Reading the interface between a minibinder and a DUF2272 protein

A tryptophan on a short stretch of helix stands out at this site, with two phenylalanines nearby and charged side chains around them. The target is a DUF2272 domain-containing protein from Alphaproteobacteria, and the binder is a three-helix minibinder of 65 residues. All structures and binding effects here are computed, and none is measured.

Target sequence: MTIFTEKLAQICLAEYARWDNGAGRETQGNINNLTGRTVQGGIRPAWSSAFVSFCIRKAGAGTKFKYSQAHCHYIDAAMKASAGTNAGYGYRAMKPAAYTPKVGDIICGGREYAKTYDYDQAKMIYQADSFYPSHGDIVIEVTTTHAITIGGNIIHNVDRKKLSLDGNGRLLPRKDGSKSYPWIAVLACEI

Starting binder: MKFTESERKKYAKKFAKAFLTSESFGEVYKAFTALVKIQASKGSPEDWKAIMELVEEYLDDDDDQ

Every substitution is in the binder, and each mutant is built from and compared with the best design so far.

Binder F32 rests on target P45 and W47, and binder A40 on target T38, both from helix 2. Would F32E with A40G be a step backward?

Result: Yes, predicted binding worsens. E32 forms a salt bridge with target R44, but both positions lose their packing. The new charge pair probably cannot repay the lost nonpolar contact.

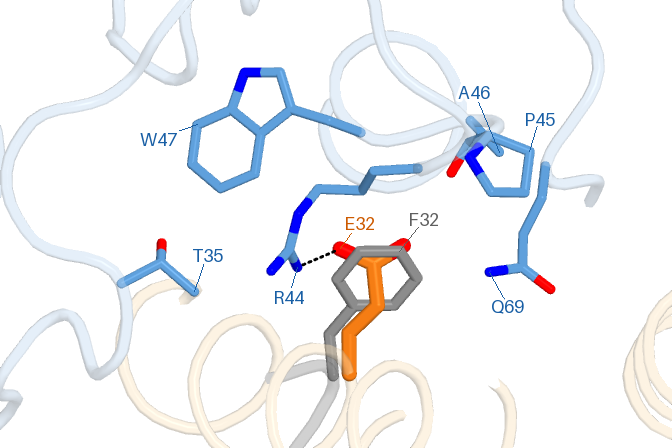
F32E, with the old side chain gray, the new one orange, and target residues including R44, P45 and W47 blue. Here and below, any dashes link polar atoms that lie close in one sampled model; the text goes by what most predictions agree on, which may be fewer bonds.

Binder L20 and S24 contact target R57 and R18, respectively. Binder G26 grazes target E15 and W19, and binder V55 grazes target Q69. Is binding preserved with L20Y, S24D, G26Y and V55Q?

Result: No, it is predicted to fall. D24 pairs with target R18, Y26 meets target W19, A23 and T27, and Q55 hydrogen-bonds to target Q69. Position 20 loses its backbone hydrogen bond and some packing disappears elsewhere, but the contacts do not clearly explain the decline.

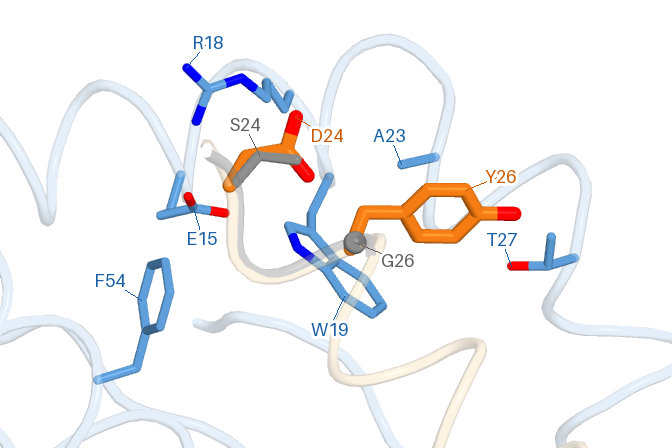
G26Y and S24D beside target R18, W19, A23 and T27.

Binder F25, in helix 2, nestles among target E15, W47, A50, F51 and F54. Binder E56, in helix 3, forms a salt bridge with target K66 and hydrogen bonds with S68 and H73. Does binding get worse or better with F25M and E56F?

Result: Far worse, the prediction says. The binder shifts, M25 reaches less of the pocket, and F56 replaces the polar bonds with packing on target A50 and Y67 through Q69. Either loss could be responsible.

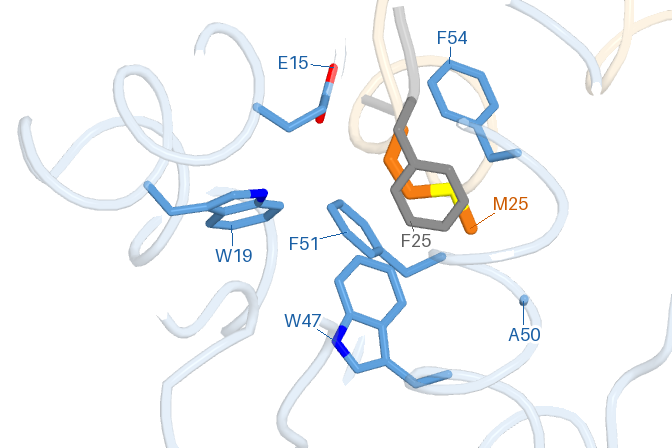
F25M among target W47, A50, F51 and F54.

Binder Y29, in helix 2, lies against target W19, Q28, I31 and W47 and hydrogen-bonds to Q28. Binder D64 has no lasting contact. Is Y29F with D64A an upgrade or a downgrade?

Result: A predicted upgrade, and both substitutions are carried forward. F29 gives up the hydrogen bond, keeps the packing and adds target T27. A ring without a hydroxyl may suit this largely nonpolar patch, although A64, still making no steady contact, could also contribute.

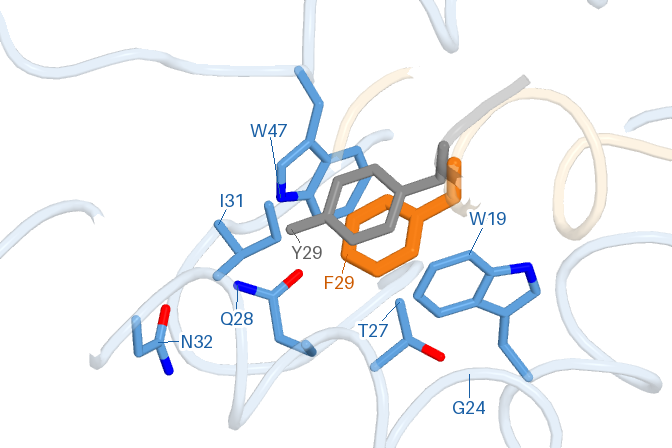
Y29F beside target W19, T27, Q28, I31 and W47.

Binder F19, in helix 1, covers target A50, S53, F54 and R57, while binder loop residue G43 has no stable partner. Imagine a version differing only by F19S and G43N. How would its affinity compare?

Result: Much lower predicted affinity. S19 only brushes target F54, and N43 finds no partner. A small polar serine probably leaves the surface beneath the old ring uncovered.

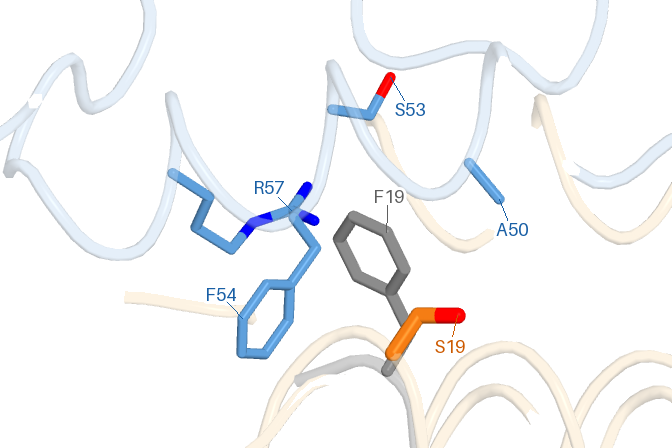
F19S facing target A50, S53, F54 and R57.

Binder F19 and F25 share target F54, while binder L20 and S24 lean on target R57 and R18. What do F19Y, L20E, S24Y and F25L together do to binding?

Result: They sharply weaken predicted binding, leaving no reliable bound arrangement. Altering both phenylalanines may disturb the central packing, but there are no trustworthy contacts to check.

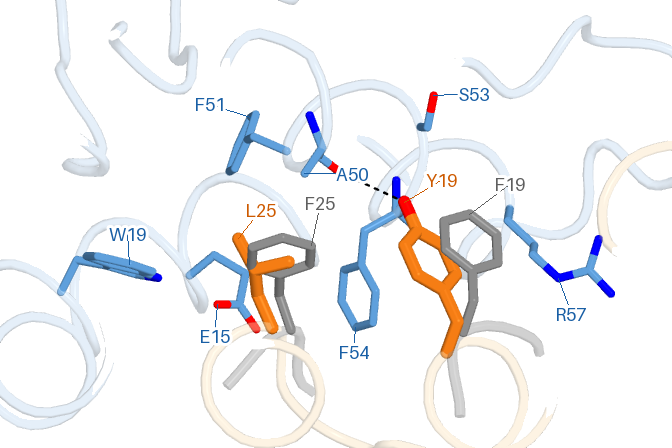
F25L and F19Y with target W19, A50, F51, F54 and R57.

Binder F19 lies along the target helix bearing F54, and binder F32 now touches target I31, P45, A46 and W47. Would F19I with F32L be a step backward?

Result: No, in the prediction it is more like standing still, and neither substitution is kept. I19 retains target A50 and S53, and L32 retains target P45 and W47. Sizeable aliphatic side chains apparently can stand in for these two rings.

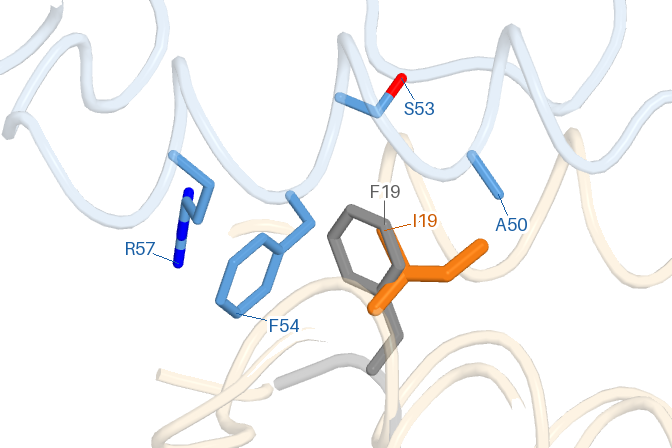
F19I beside target A50, S53, F54 and R57.

Binder loop residues S22 and E23 skim target F54 and K58. Binder F32 sits on the target W47 patch, and binder D60 pairs with target K66. Is binding preserved with S22V, E23D, F32L and D60W?

Result: No, computed binding is greatly reduced. V22 makes only glancing contact, D23 has a backbone hydrogen bond to target K58, L32 merely grazes target Q69, and W60 trades the salt bridge for target F65. Since F32L is tolerated alongside F19I, the other substitutions or their combination seem likelier causes.

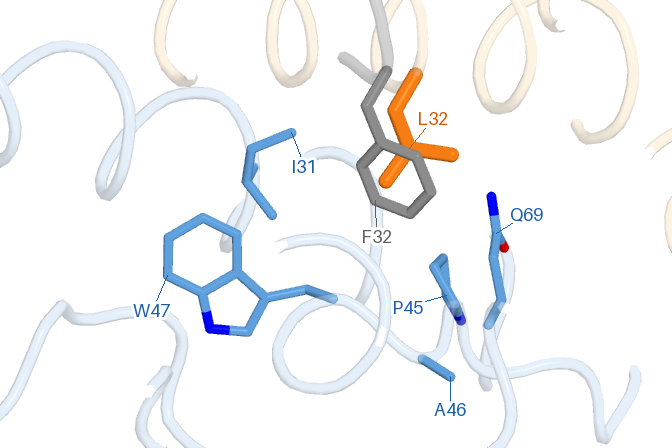
F32L with target I31, P45, W47 and Q69.

Binder S22 lightly touches target F54 and K58, whereas binder G43, in the next loop, holds no steady contact. Does binding get worse or better with S22D and G43Y?

Result: Most likely far worse, as no dependable complex is predicted. A charge beside target F54, or the loss of a flexible loop glycine, might be the trouble, but the two cannot be separated here.

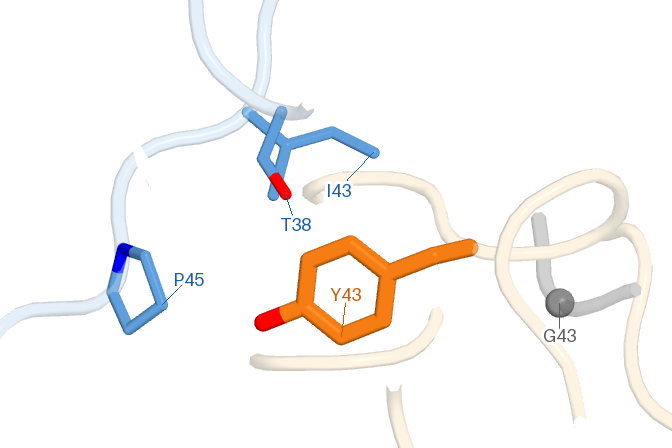
G43Y with target T38, I43 and P45.

Binder F25 fills the aromatic pocket, and binder E56 bonds to target K66, S68 and H73. Binder S22 and K37 just reach target F54 and L34, respectively. Is the mutant with S22Q, F25L, K37Y and E56H an upgrade or a downgrade?

Result: A large predicted downgrade, with no convincing placement of the binder. Removing both the pocket's ring and the carboxylate facing target K66 plausibly loosens two attachment points at once.

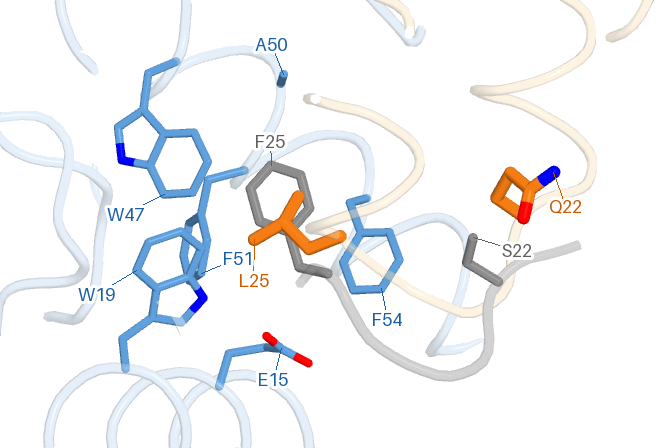
F25L and S22Q with target E15, W19, W47, F51 and F54.

Binder E56 and D60 both form salt bridges with target K66. Binder F19 spans target A50 to R57, and binder K37 brushes target L34. Imagine changing only F19V, K37H, E56Q and D60F. How would affinity compare?

Result: Modelled affinity is far lower. Q56 hydrogen-bonds to target S68 and the neighbouring backbone, F60 rests on target K66, and H37 meets target L34. However, both salt bridges vanish, and V19 packs against target S53 alone. Lost charge pairing and thinner packing probably outweigh the gains.

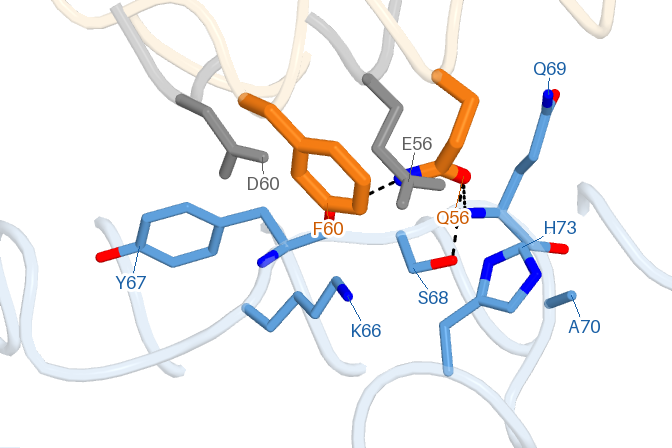
E56Q and D60F near target K66, Y67, S68, Q69 and H73.

The rings of binder F19 and F25 both press on target A50 and F54. What does F19Y with F25V do to binding?

Result: It severely weakens predicted binding, and the binder finds no credible position. Valine may be too short for the pocket, and the tyrosine hydroxyl may be hard to accommodate, though neither is tested alone.

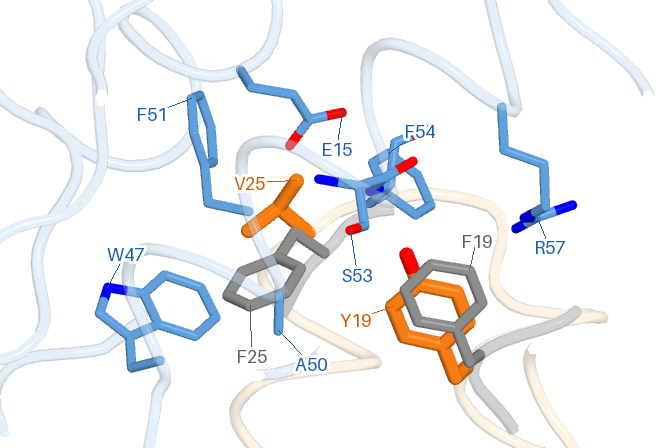
F25V and F19Y with target W47, A50, F51, F54 and R57.

Binder S24 sits against target R18, and binder D60 pairs with target K66. Would S24F with D60E be a step backward?

Result: Yes, binding is expected to worsen. F24 still touches target R18 and E60 keeps the salt bridge, so the contacts explain little. A bulky ring may fit poorly in the loop leading into helix 2.

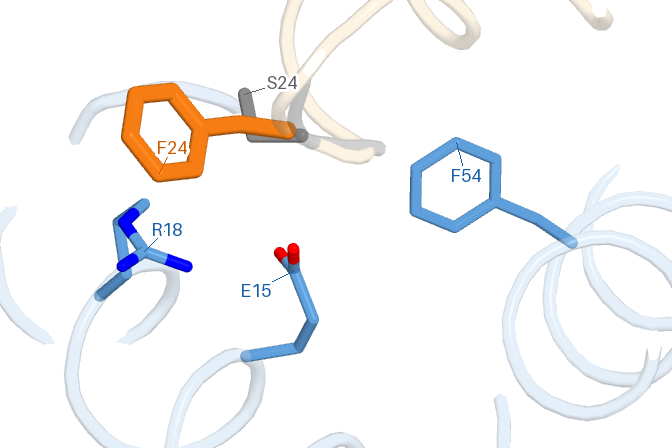
S24F beside target E15, R18 and F54.

Near opposite ends of helix 2, binder G26 skims target E15 and W19, and binder A40 skims target T38 and Q40. Is binding preserved with G26E and A40I?

Result: No, it is predicted to drop steeply. I40 settles on target T38, but E26 makes only faint contacts, and binder S24, P45 and E56 each lose some packing. Added bulk may unseat the helix, or E26 may be repelled by target E15.

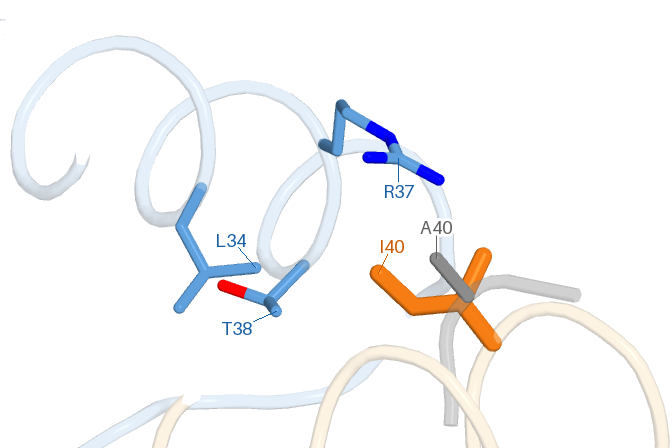
A40I near target L34, R37 and T38.

Binder S24 contacts target R18, binder F32 covers the target W47 patch, binder D60 pairs with target K66, and binder D63 has no regular partner. Does binding get worse or better with S24T, F32L, D60M and D63L?

Result: Better, by the prediction, and all four are carried forward. T24 stays on target R18 and L32 on target W47. M60 exchanges its salt bridge for packing on target T63, while binder L63 and F19 both gain target Y67. A less acidic, more nonpolar end to helix 3 may suit this target loop, but no single substitution can claim the gain.

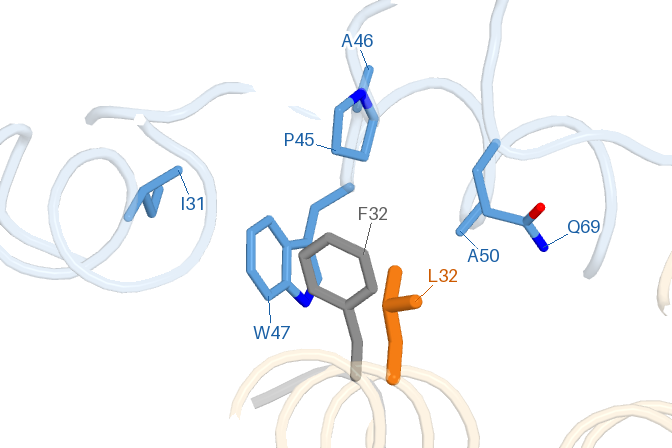
F32L beside target I31, P45, A46 and W47.

Binder S22 now touches target F54 and hydrogen-bonds to R57. Binder L32 rests on target W47, binder E56 keeps its polar bonds, and binder L59 grazes target Y67. Is the mutant with S22N, L32P, E56Q and L59F an upgrade or a downgrade?

Result: A major predicted downgrade, without a reliable bound structure. Proline probably disrupts helix 2, and glutamine cannot supply the charge that pairs with target K66.

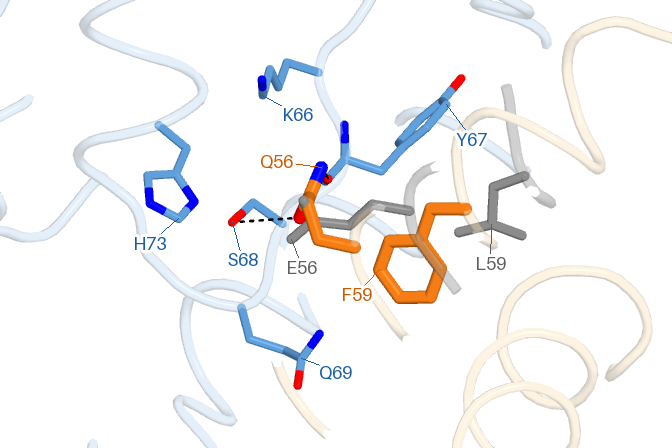
E56Q and L59F with target K66, Y67, S68 and H73.

The best design overall carries S24T, Y29F, F32L, D60M, D63L and D64A. It is predicted to bind far better than the start, and its interface is modelled with confidence.

Final binder: MKFTESERKKYAKKFAKAFLTSETFGEVFKALTALVKIQASKGSPEDWKAIMELVEEYLMDDLAQ

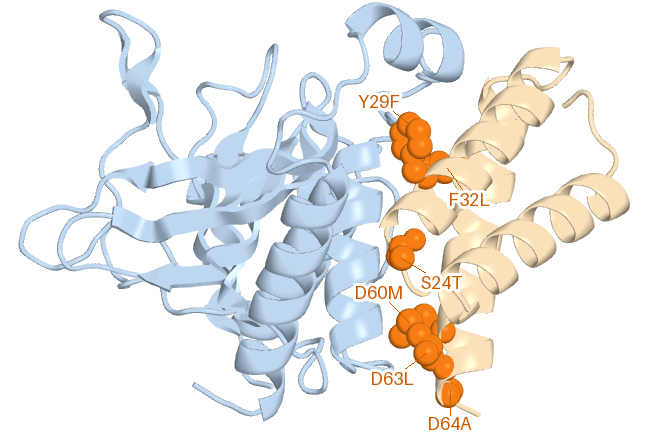
The final complex, with the target pale blue, the binder pale orange, and side chains that differ from the start as orange spheres.

The predictions favor a nonpolar binder face over target W19, W47, A50, F51 and F54. On the binder, that means phenylalanine at 25 and 29, a substantial hydrophobic residue at 19 (phenylalanine or isoleucine), and leucine or phenylalanine at 32. Around this core they favor glutamate at 56 for target K66, S68 and H73, serine at 22 for target R57, and serine or threonine at 24 against target R18. Methionine at 60 and leucine at 63 appear to suit target T63 and Y67, so the second salt bridge to K66 is dispensable in that setting.

The predictions disfavor replacing binder S22, F25 or E56, putting a small residue or tyrosine at 19, enlarging G26, and placing glutamate or proline at 32. Each of these warnings is inferred from mutants with several substitutions. New contacts at the rim appear to be poor payment for a disturbed core.